The molybdopterin synthase sulfur carrier subunit, a small bacterial protein, presents a binder with a mixed chemical problem. Exposed aliphatic and aromatic side chains form a hydrophobic patch, bordered by a polar loop and by a glycine-rich tail that offers little but backbone. A nanobody covering this site must displace water from the patch while leaving the neighbouring polar groups with hydrogen-bond partners.

Target sequence: MKIKVKLYTTLEKYAKGKVLENNTIILHKDTTLQGLSHYLNIPNDNGIVFLVNDSLKDKEFGLHEGDEVKIFSFIAGG

Starting nanobody: QVQLQESGGGLVQAGGSLRLSCAASGSISRFDSMGWYRQAPGKEREFVATIFSFGITAYADSVKGRFTISRDNAKNTVYLQMNSLKPEDTAVYYCAVPRLILIGGTLKVDYWGQGTQVTVSS

Modelled complex:
């Protein structure tokens, strides 16, 4: 299963060695959003936003071929 | 400490358009996210759209392609352009300032507006 993943700001470092040059990652066909997060070693903390095709999804959401995932830290005002 | 004032609601025919505005004041900056939720009679309040810091946007699946959220940072004002309106879009629309996202992906909203009614007739 091939998906696109874009990591922003302080999370960009988690792409290194795992995401191909065209922002592509190859995953098992049954991979959930939580499974992707674990593969990328992203901390399991409040304040991290996951969007799939520009929609908020819970961690149990099953990814599909061609999905676009954006991952970033939620930043409060100030 | 944050005040939200919605405007732009009203009655519109199916297929029509409305533009909602929400002006924010108080302890708020261009780094805060702002968004829209809605509540139809007899239903739970549901997520519609959010614009995050850095201009990343998110939408409910039911409104993608029809609704567009935008922001004027100089005015701390968020807009919701609603096109191709359907009767099922009828609801009170609430401006929101979420300041946290929980592990399950749910936005935690710290401040709500008073709401503006949108009614779409068939």

All complexes described here are computed models, and every outcome is a prediction drawn from them, not a measurement. Residues are numbered sequentially along each chain, without an antibody numbering scheme.

Initially, the binder's F52 and I56 in CDR2, with I101 and L107 in CDR3, cover a patch that includes target Y8, V49, L56, F72 and F74. Binder Y59, D61 and K64 make polar contacts along target N53 to K57, while CDR1 meets the tail. Each variant is made from, and compared with, the best design so far, called the incumbent.

## Variant 1: F31S

Binder F31 in CDR1 rests against target G77. Replacing it with serine leaves predicted binding essentially unchanged, and the change is not kept. S31 retains that contact and hydrogen-bonds to the backbone of target G78, while binder I101 loses target I48. The aromatic ring appears dispensable.

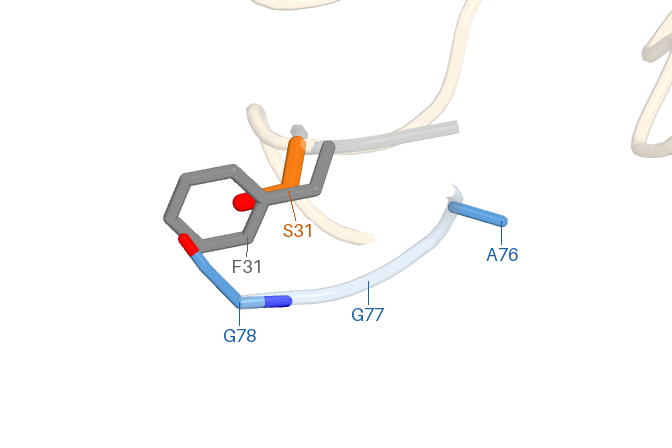
F31S beside target A76, G77 and G78, with the old side chain gray, the new one orange and target residues blue. Only one of the repeated predictions is pictured each time, with dashes for its possible hydrogen bonds; the text follows the consensus of the predictions, so the two can differ.

## Variant 2: D32E/I56V/I103L

Binder D32 hydrogen-bonds to the target's G77 backbone, I56 contacts Y8 and F72, and I103 meets N46 through both packing and a backbone hydrogen bond. With these three conservative changes, predicted affinity falls. Both hydrogen bonds disappear and V56 reaches only Y8, suggesting that side-chain length and branching matter even when chemical class is preserved.

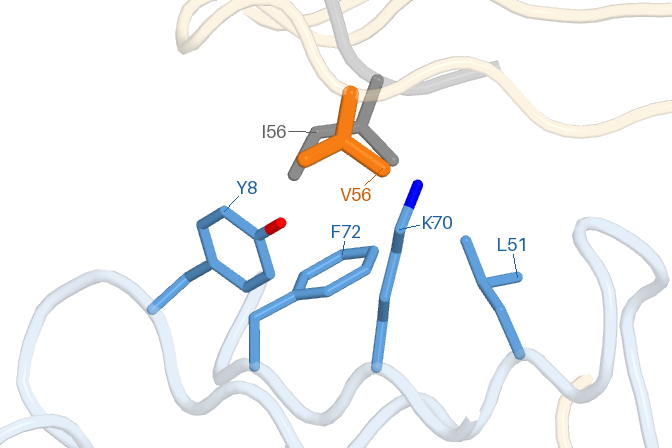
I56V with target Y8, L51, K70 and F72.

## Variant 3: P98E

Binder P98, near the start of CDR3, lies against target F74. Glutamate here is predicted to be severely damaging, and no reliable binding orientation emerges. Losing proline's backbone constraint or its nonpolar contact may be costly in this version of the loop.

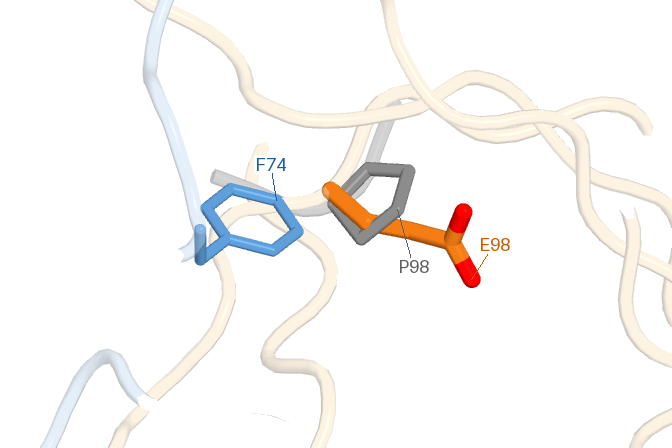
P98E near target F74, with the variant superimposed on the earlier design's pose.

## Variant 4: Y59R/L100F/L107Y

The backbone of binder Y59 hydrogen-bonds to target D54 and S55, L100 grazes N46, G47 and F74, and L107 contacts L56 and F74. The combination reduces predicted binding. In a shifted pose, R59 bonds to target N53 and D54 and F100 reaches V49 and F74, but Y107 has no stable partner and binder K64 loses its hydrogen bonds. The new packing apparently fails to repay these losses.

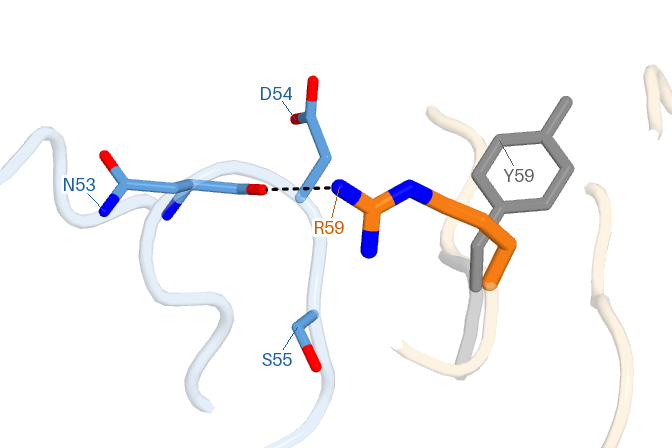
Y59R beside target N53, D54 and S55.

## Variant 5: S29R/I56L/P98W

Binder S29 skims the target's tail, I56 sits against Y8 and F72, and P98 against F74. Predicted affinity falls sharply, leaving the binder's placement uncertain. Tryptophan could crowd the base of CDR3, although its effect cannot be separated from the other changes.

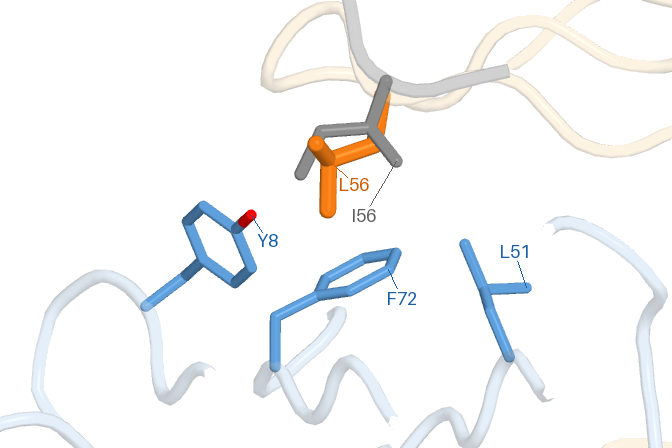
I56L with target Y8, L51 and F72.

## Variant 6: F31G/D32S/S33D

In CDR1, binder F31 and D32 engage target G77, and S33 touches F74. Changing all three is predicted to be very harmful, and no dependable complex is obtained. Aspartate may place a poorly solvated charge beside the target's aromatic ring, while glycine may loosen the loop.

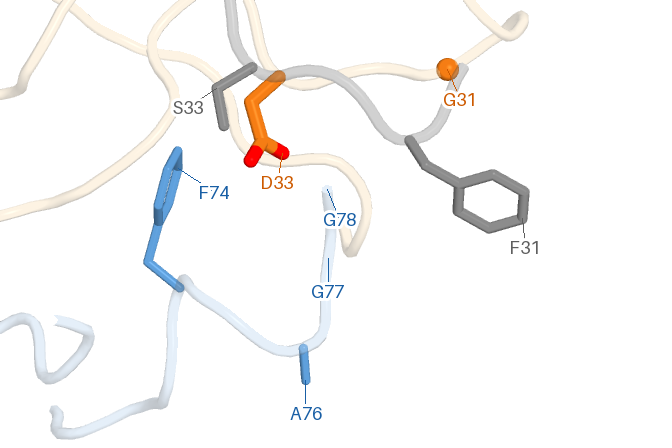
F31G/S33D near target F74, A76, G77 and G78.

## Variant 7: G105V

Binder G105 in CDR3 only brushes target L56 and K57. With valine, predicted binding is reduced. V105 finds no lasting contact, and binder F31, F52 and P98 lose their packing against target G77, V49 and F74, respectively. Such scattered losses suggest that glycine permits a loop shape that helps seat the whole binder.

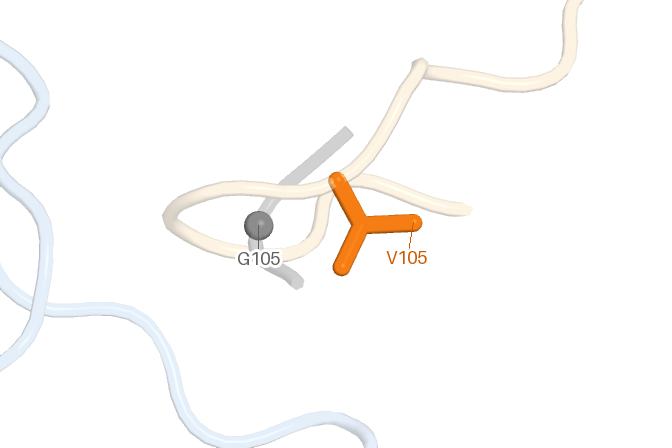
G105V with the old binder superimposed on the new pose and no target residue close enough to draw.

## Variant 8: S29A/L100Y/L107V

Binder S29 and L100 make only marginal contacts, whereas L107 lies against target L56 and F74. The variant is predicted to be strongly damaging, so the starting design remains the incumbent. Without a trustworthy pose the cause is uncertain, but valine may fall short of the patch, or tyrosine may be too bulky.

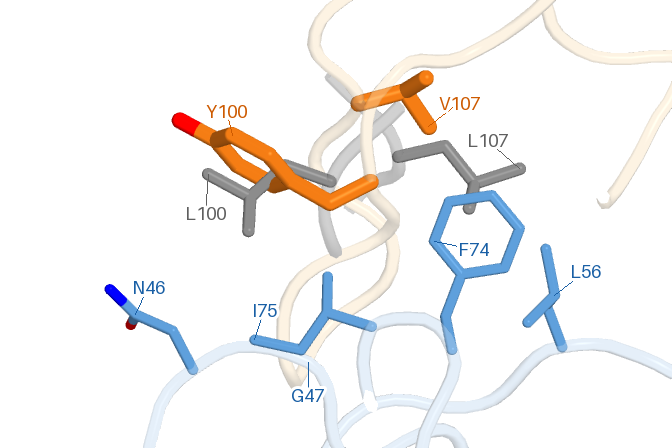
L100Y/L107V with target N46, G47, L56, F74 and I75.

## Variant 9: D32Y/F54L/R99K

Binder D32 bonds to the target's G77 backbone, F54 contacts T9 and I75, and R99 grazes F74 and A76. Predicted affinity rises, and this variant becomes the incumbent. L54 meets target T9, F72 and A76, binder F52 gains L51, and S53 bonds to the F74 backbone, although I101 loses its G47 hydrogen bond and I48 contact. Since Y32 and K99 make little or no contact, a better-seated CDR2 is plausible, but no single change is isolated.

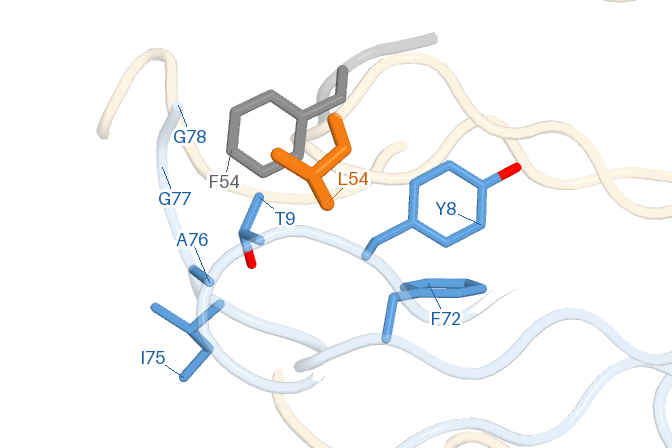
F54L among target Y8, T9, F72 and I75 to G78.

## Variant 10: L100G

Binder L100 now makes only glancing contact with target F74. Removing its side chain is predicted to be advantageous, and the change is carried forward. G100 remains just as peripheral and binder S53 loses its hydrogen bond, so the contacts do not explain the gain. Glycine may relieve strain within CDR3.

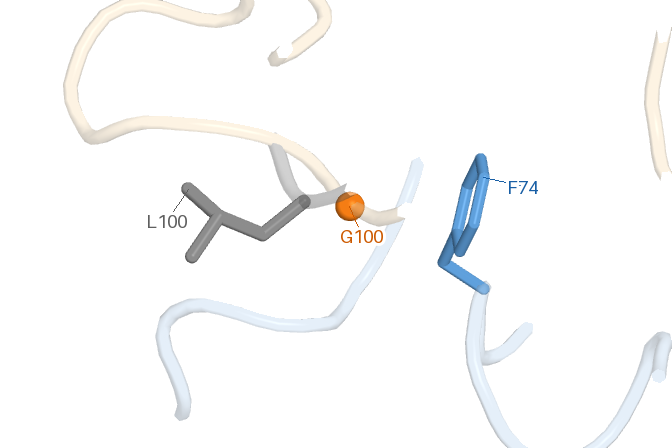
L100G beside target F74.

## Variant 11: F31S

In the present incumbent, binder F31 scarcely reaches target G78. Serine is again predicted to be harmless, without displacing the incumbent. S31 only skims target G77 and G78, consistent with the ring contributing little at this edge.

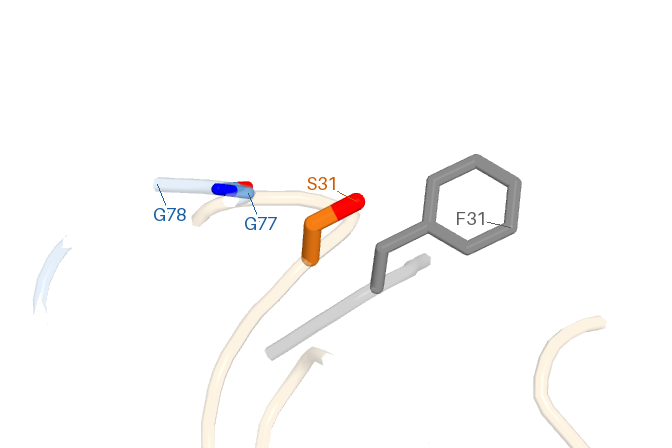
F31S near target G77 and G78.

## Variant 12: L102P

Binder L102 in CDR3 has no persistent contact with the target. Proline here greatly reduces predicted binding. P102 also lacks a partner, but CDR1 rearranges, with Y32 meeting target F74 and I75 as S33 leaves F74. Proline restricts the backbone and removes an amide hydrogen, which may distort the loop next to binder I101.

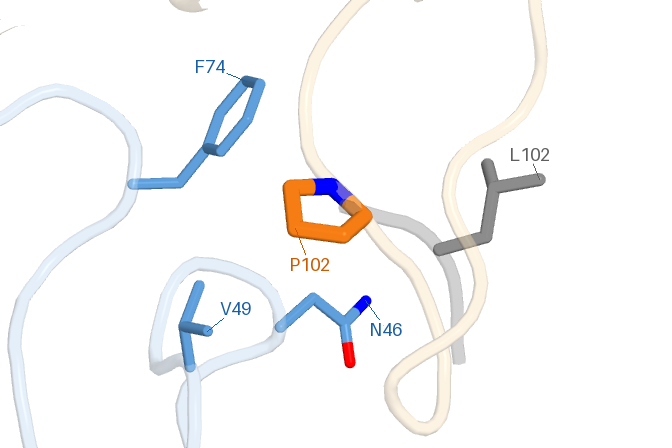
L102P with target N46, V49 and F74.

## Variant 13: P98E/G104P/D110K

Within CDR3, binder P98 contacts target F74, G104 lightly touches D58, and D110 has no stable target partner. Predicted binding is improved, making this the new incumbent. P104 rests against target D58 and binder F31 gains I75, while E98 only grazes F74.

P98E alone is predicted to be severely damaging in the starting design, so its effect evidently depends on context. P104 may preorganize the loop, K110 may offset the new charge, or the inherited G100 may provide room.

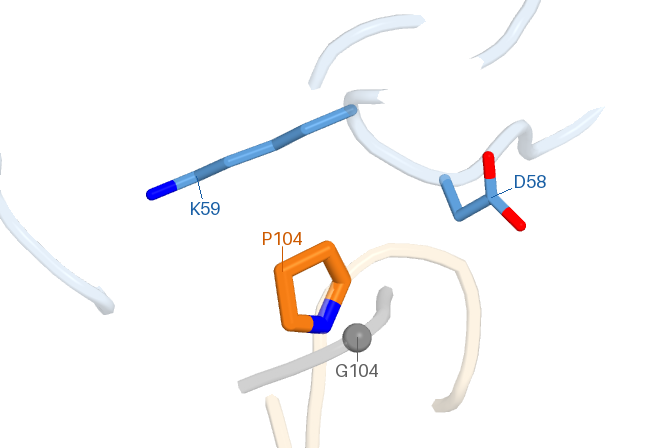
G104P beside target D58 and K59.

## Variant 14: F52Y/I56V/I101L

Binder F52 covers target V49, F72 and F74, I56 meets Y8 and F72, and I101 lies along G47 to V49. Predicted affinity falls steeply, with no well-defined complex. The central patch probably demands a close fit, which a buried hydroxyl, a shorter side chain or altered branching could each disturb.

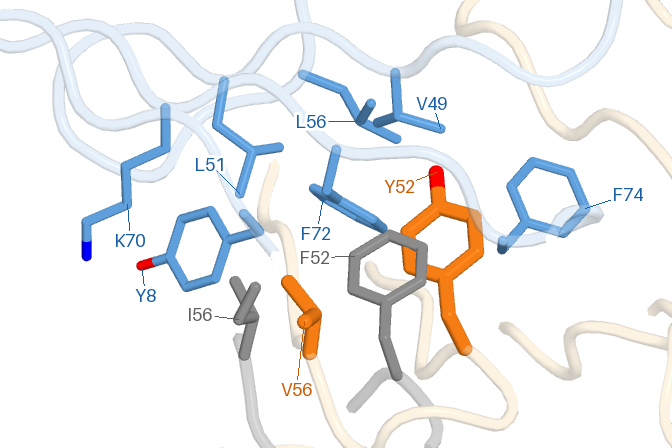
F52Y/I56V among target Y8, V49, L51, F72 and F74.

## Variant 15: S53Q/L54F/E98L

Binder S53 brushes target G77, L54 contacts T9 and G77, and E98 grazes F74. Together the changes are predicted to be very harmful. Q53 and F54 both meet target I75, which binder F31 loses, and L98 settles against F74. This added packing does not explain the outcome, though crowding around I75 may contribute.

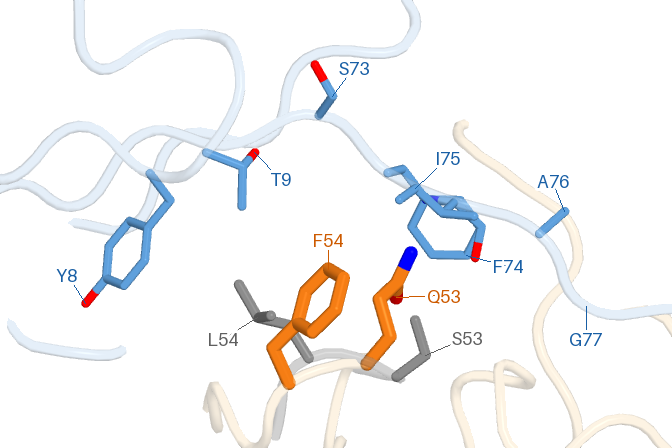
S53Q/L54F with target Y8, T9 and S73 to G77.

## Variant 16: F52I/S53F/G105L

Binder F52 spans target V49, F72 and F74, while S53 and G105 sit at the margins, near G77 and L56 to D58, respectively. Predicted binding is greatly reduced, and the binder cannot be placed reliably. Losing the central ring and enlarging two small residues are all plausible causes, and the change at 105 echoes G105V.

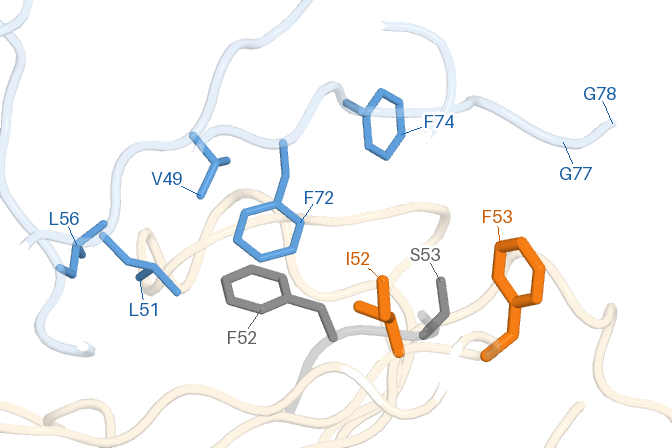
F52I/S53F near target V49, F72, F74 and G77.

## Variant 17: F31I/L54I/T57P

Binder F31 contacts target I75 and G78, L54 meets T9 and G77, and T57 skims L51 and D54. The changes are predicted to be tolerated, but the incumbent stays. I31 keeps target I75, I54 turns to Y8 and F72, and P57 remains peripheral. One set of nonpolar contacts seems to substitute for another.

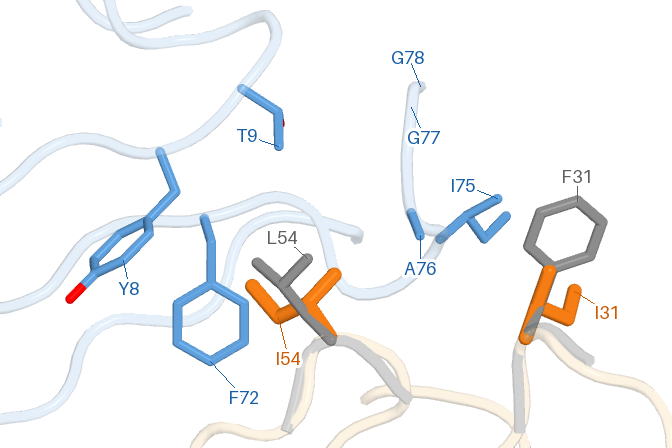
F31I/L54I with target Y8, T9, F72 and I75 to G78.

## Variant 18: Y59V/E98D/G100M

Binder Y59 bonds through its backbone to target D54 and S55, while E98 and G100 lie at the fringe of F74. Predicted affinity drops markedly, and no convincing pose is found. Methionine may undo the benefit of glycine at 100, and valine could alter the backbone geometry at 59.

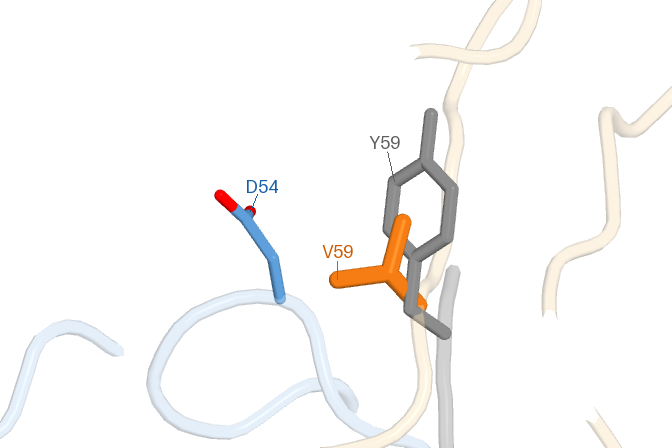
Y59V beside target D54.

## Variant 19: R30M/S53H/L107M

Binder R30 and S53 lightly touch the target's tail, and L107 rests on L56. This variant is predicted to be harmful and is not kept. M30 and H53 make no lasting contact, M107 moves to target F74, and binder I101 trades G47 for F74. Drawing CDR3 toward that ring may weaken its hold on either side.

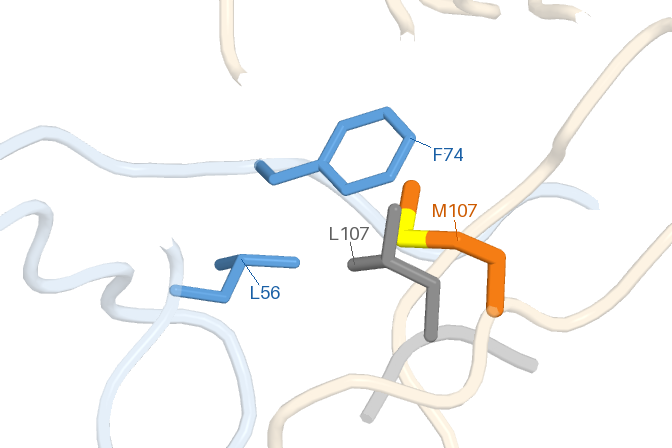
L107M with target L56 and F74.

## What the predictions favor

The best design is variant 13, which carries D32Y/F54L/P98E/R99K/L100G/G104P/D110K. Its predicted binding is greatly improved over the start, and its interface is modelled with confidence.

Final nanobody: QVQLQESGGGLVQAGGSLRLSCAASGSISRFYSMGWYRQAPGKEREFVATIFSLGITAYADSVKGRFTISRDNAKNTVYLQMNSLKPEDTAVYYCAVEKGILIPGTLKVKYWGQGTQVTVSS

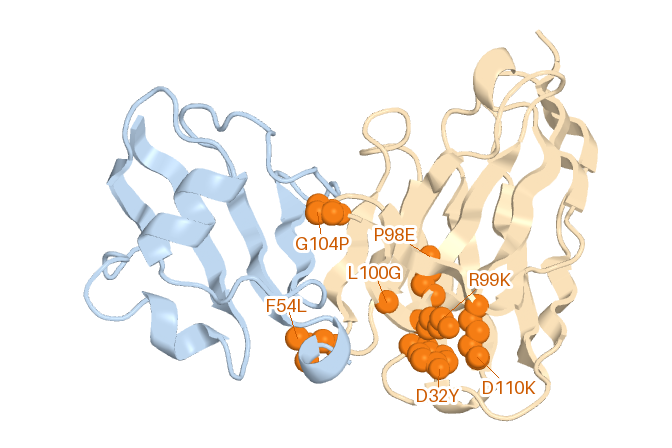
The final complex, with the target pale blue, the binder pale orange and side chains that differ from the start as orange spheres.

The predictions favor a closely fitted nonpolar centre: binder F52 over target V49, F72 and F74, I56 against Y8 and F72, I101 along G47 to V49, and F47 and L107 on L56. Small residues complete it, with binder S33 on target F74 and A58 on L51. At the polar border, the binder's Y59 backbone, acidic D61 and basic K64 pair with target N53 to K57. These preferences rest on retained contacts and combined changes, so individual requirements remain inferences.

The edges allow more choice. Binder position 31 accepts serine or a hydrophobic residue, and 54 suits leucine or isoleucine. In CDR3, the predictions favor glycine at 100 and 105, and proline at 104 in the company of E98 and K110. They argue against proline at 102, glutamate at 98 in the otherwise unchanged starting loop, and combinations that enlarge S53 or reshape the central hydrophobic side chains, even conservatively.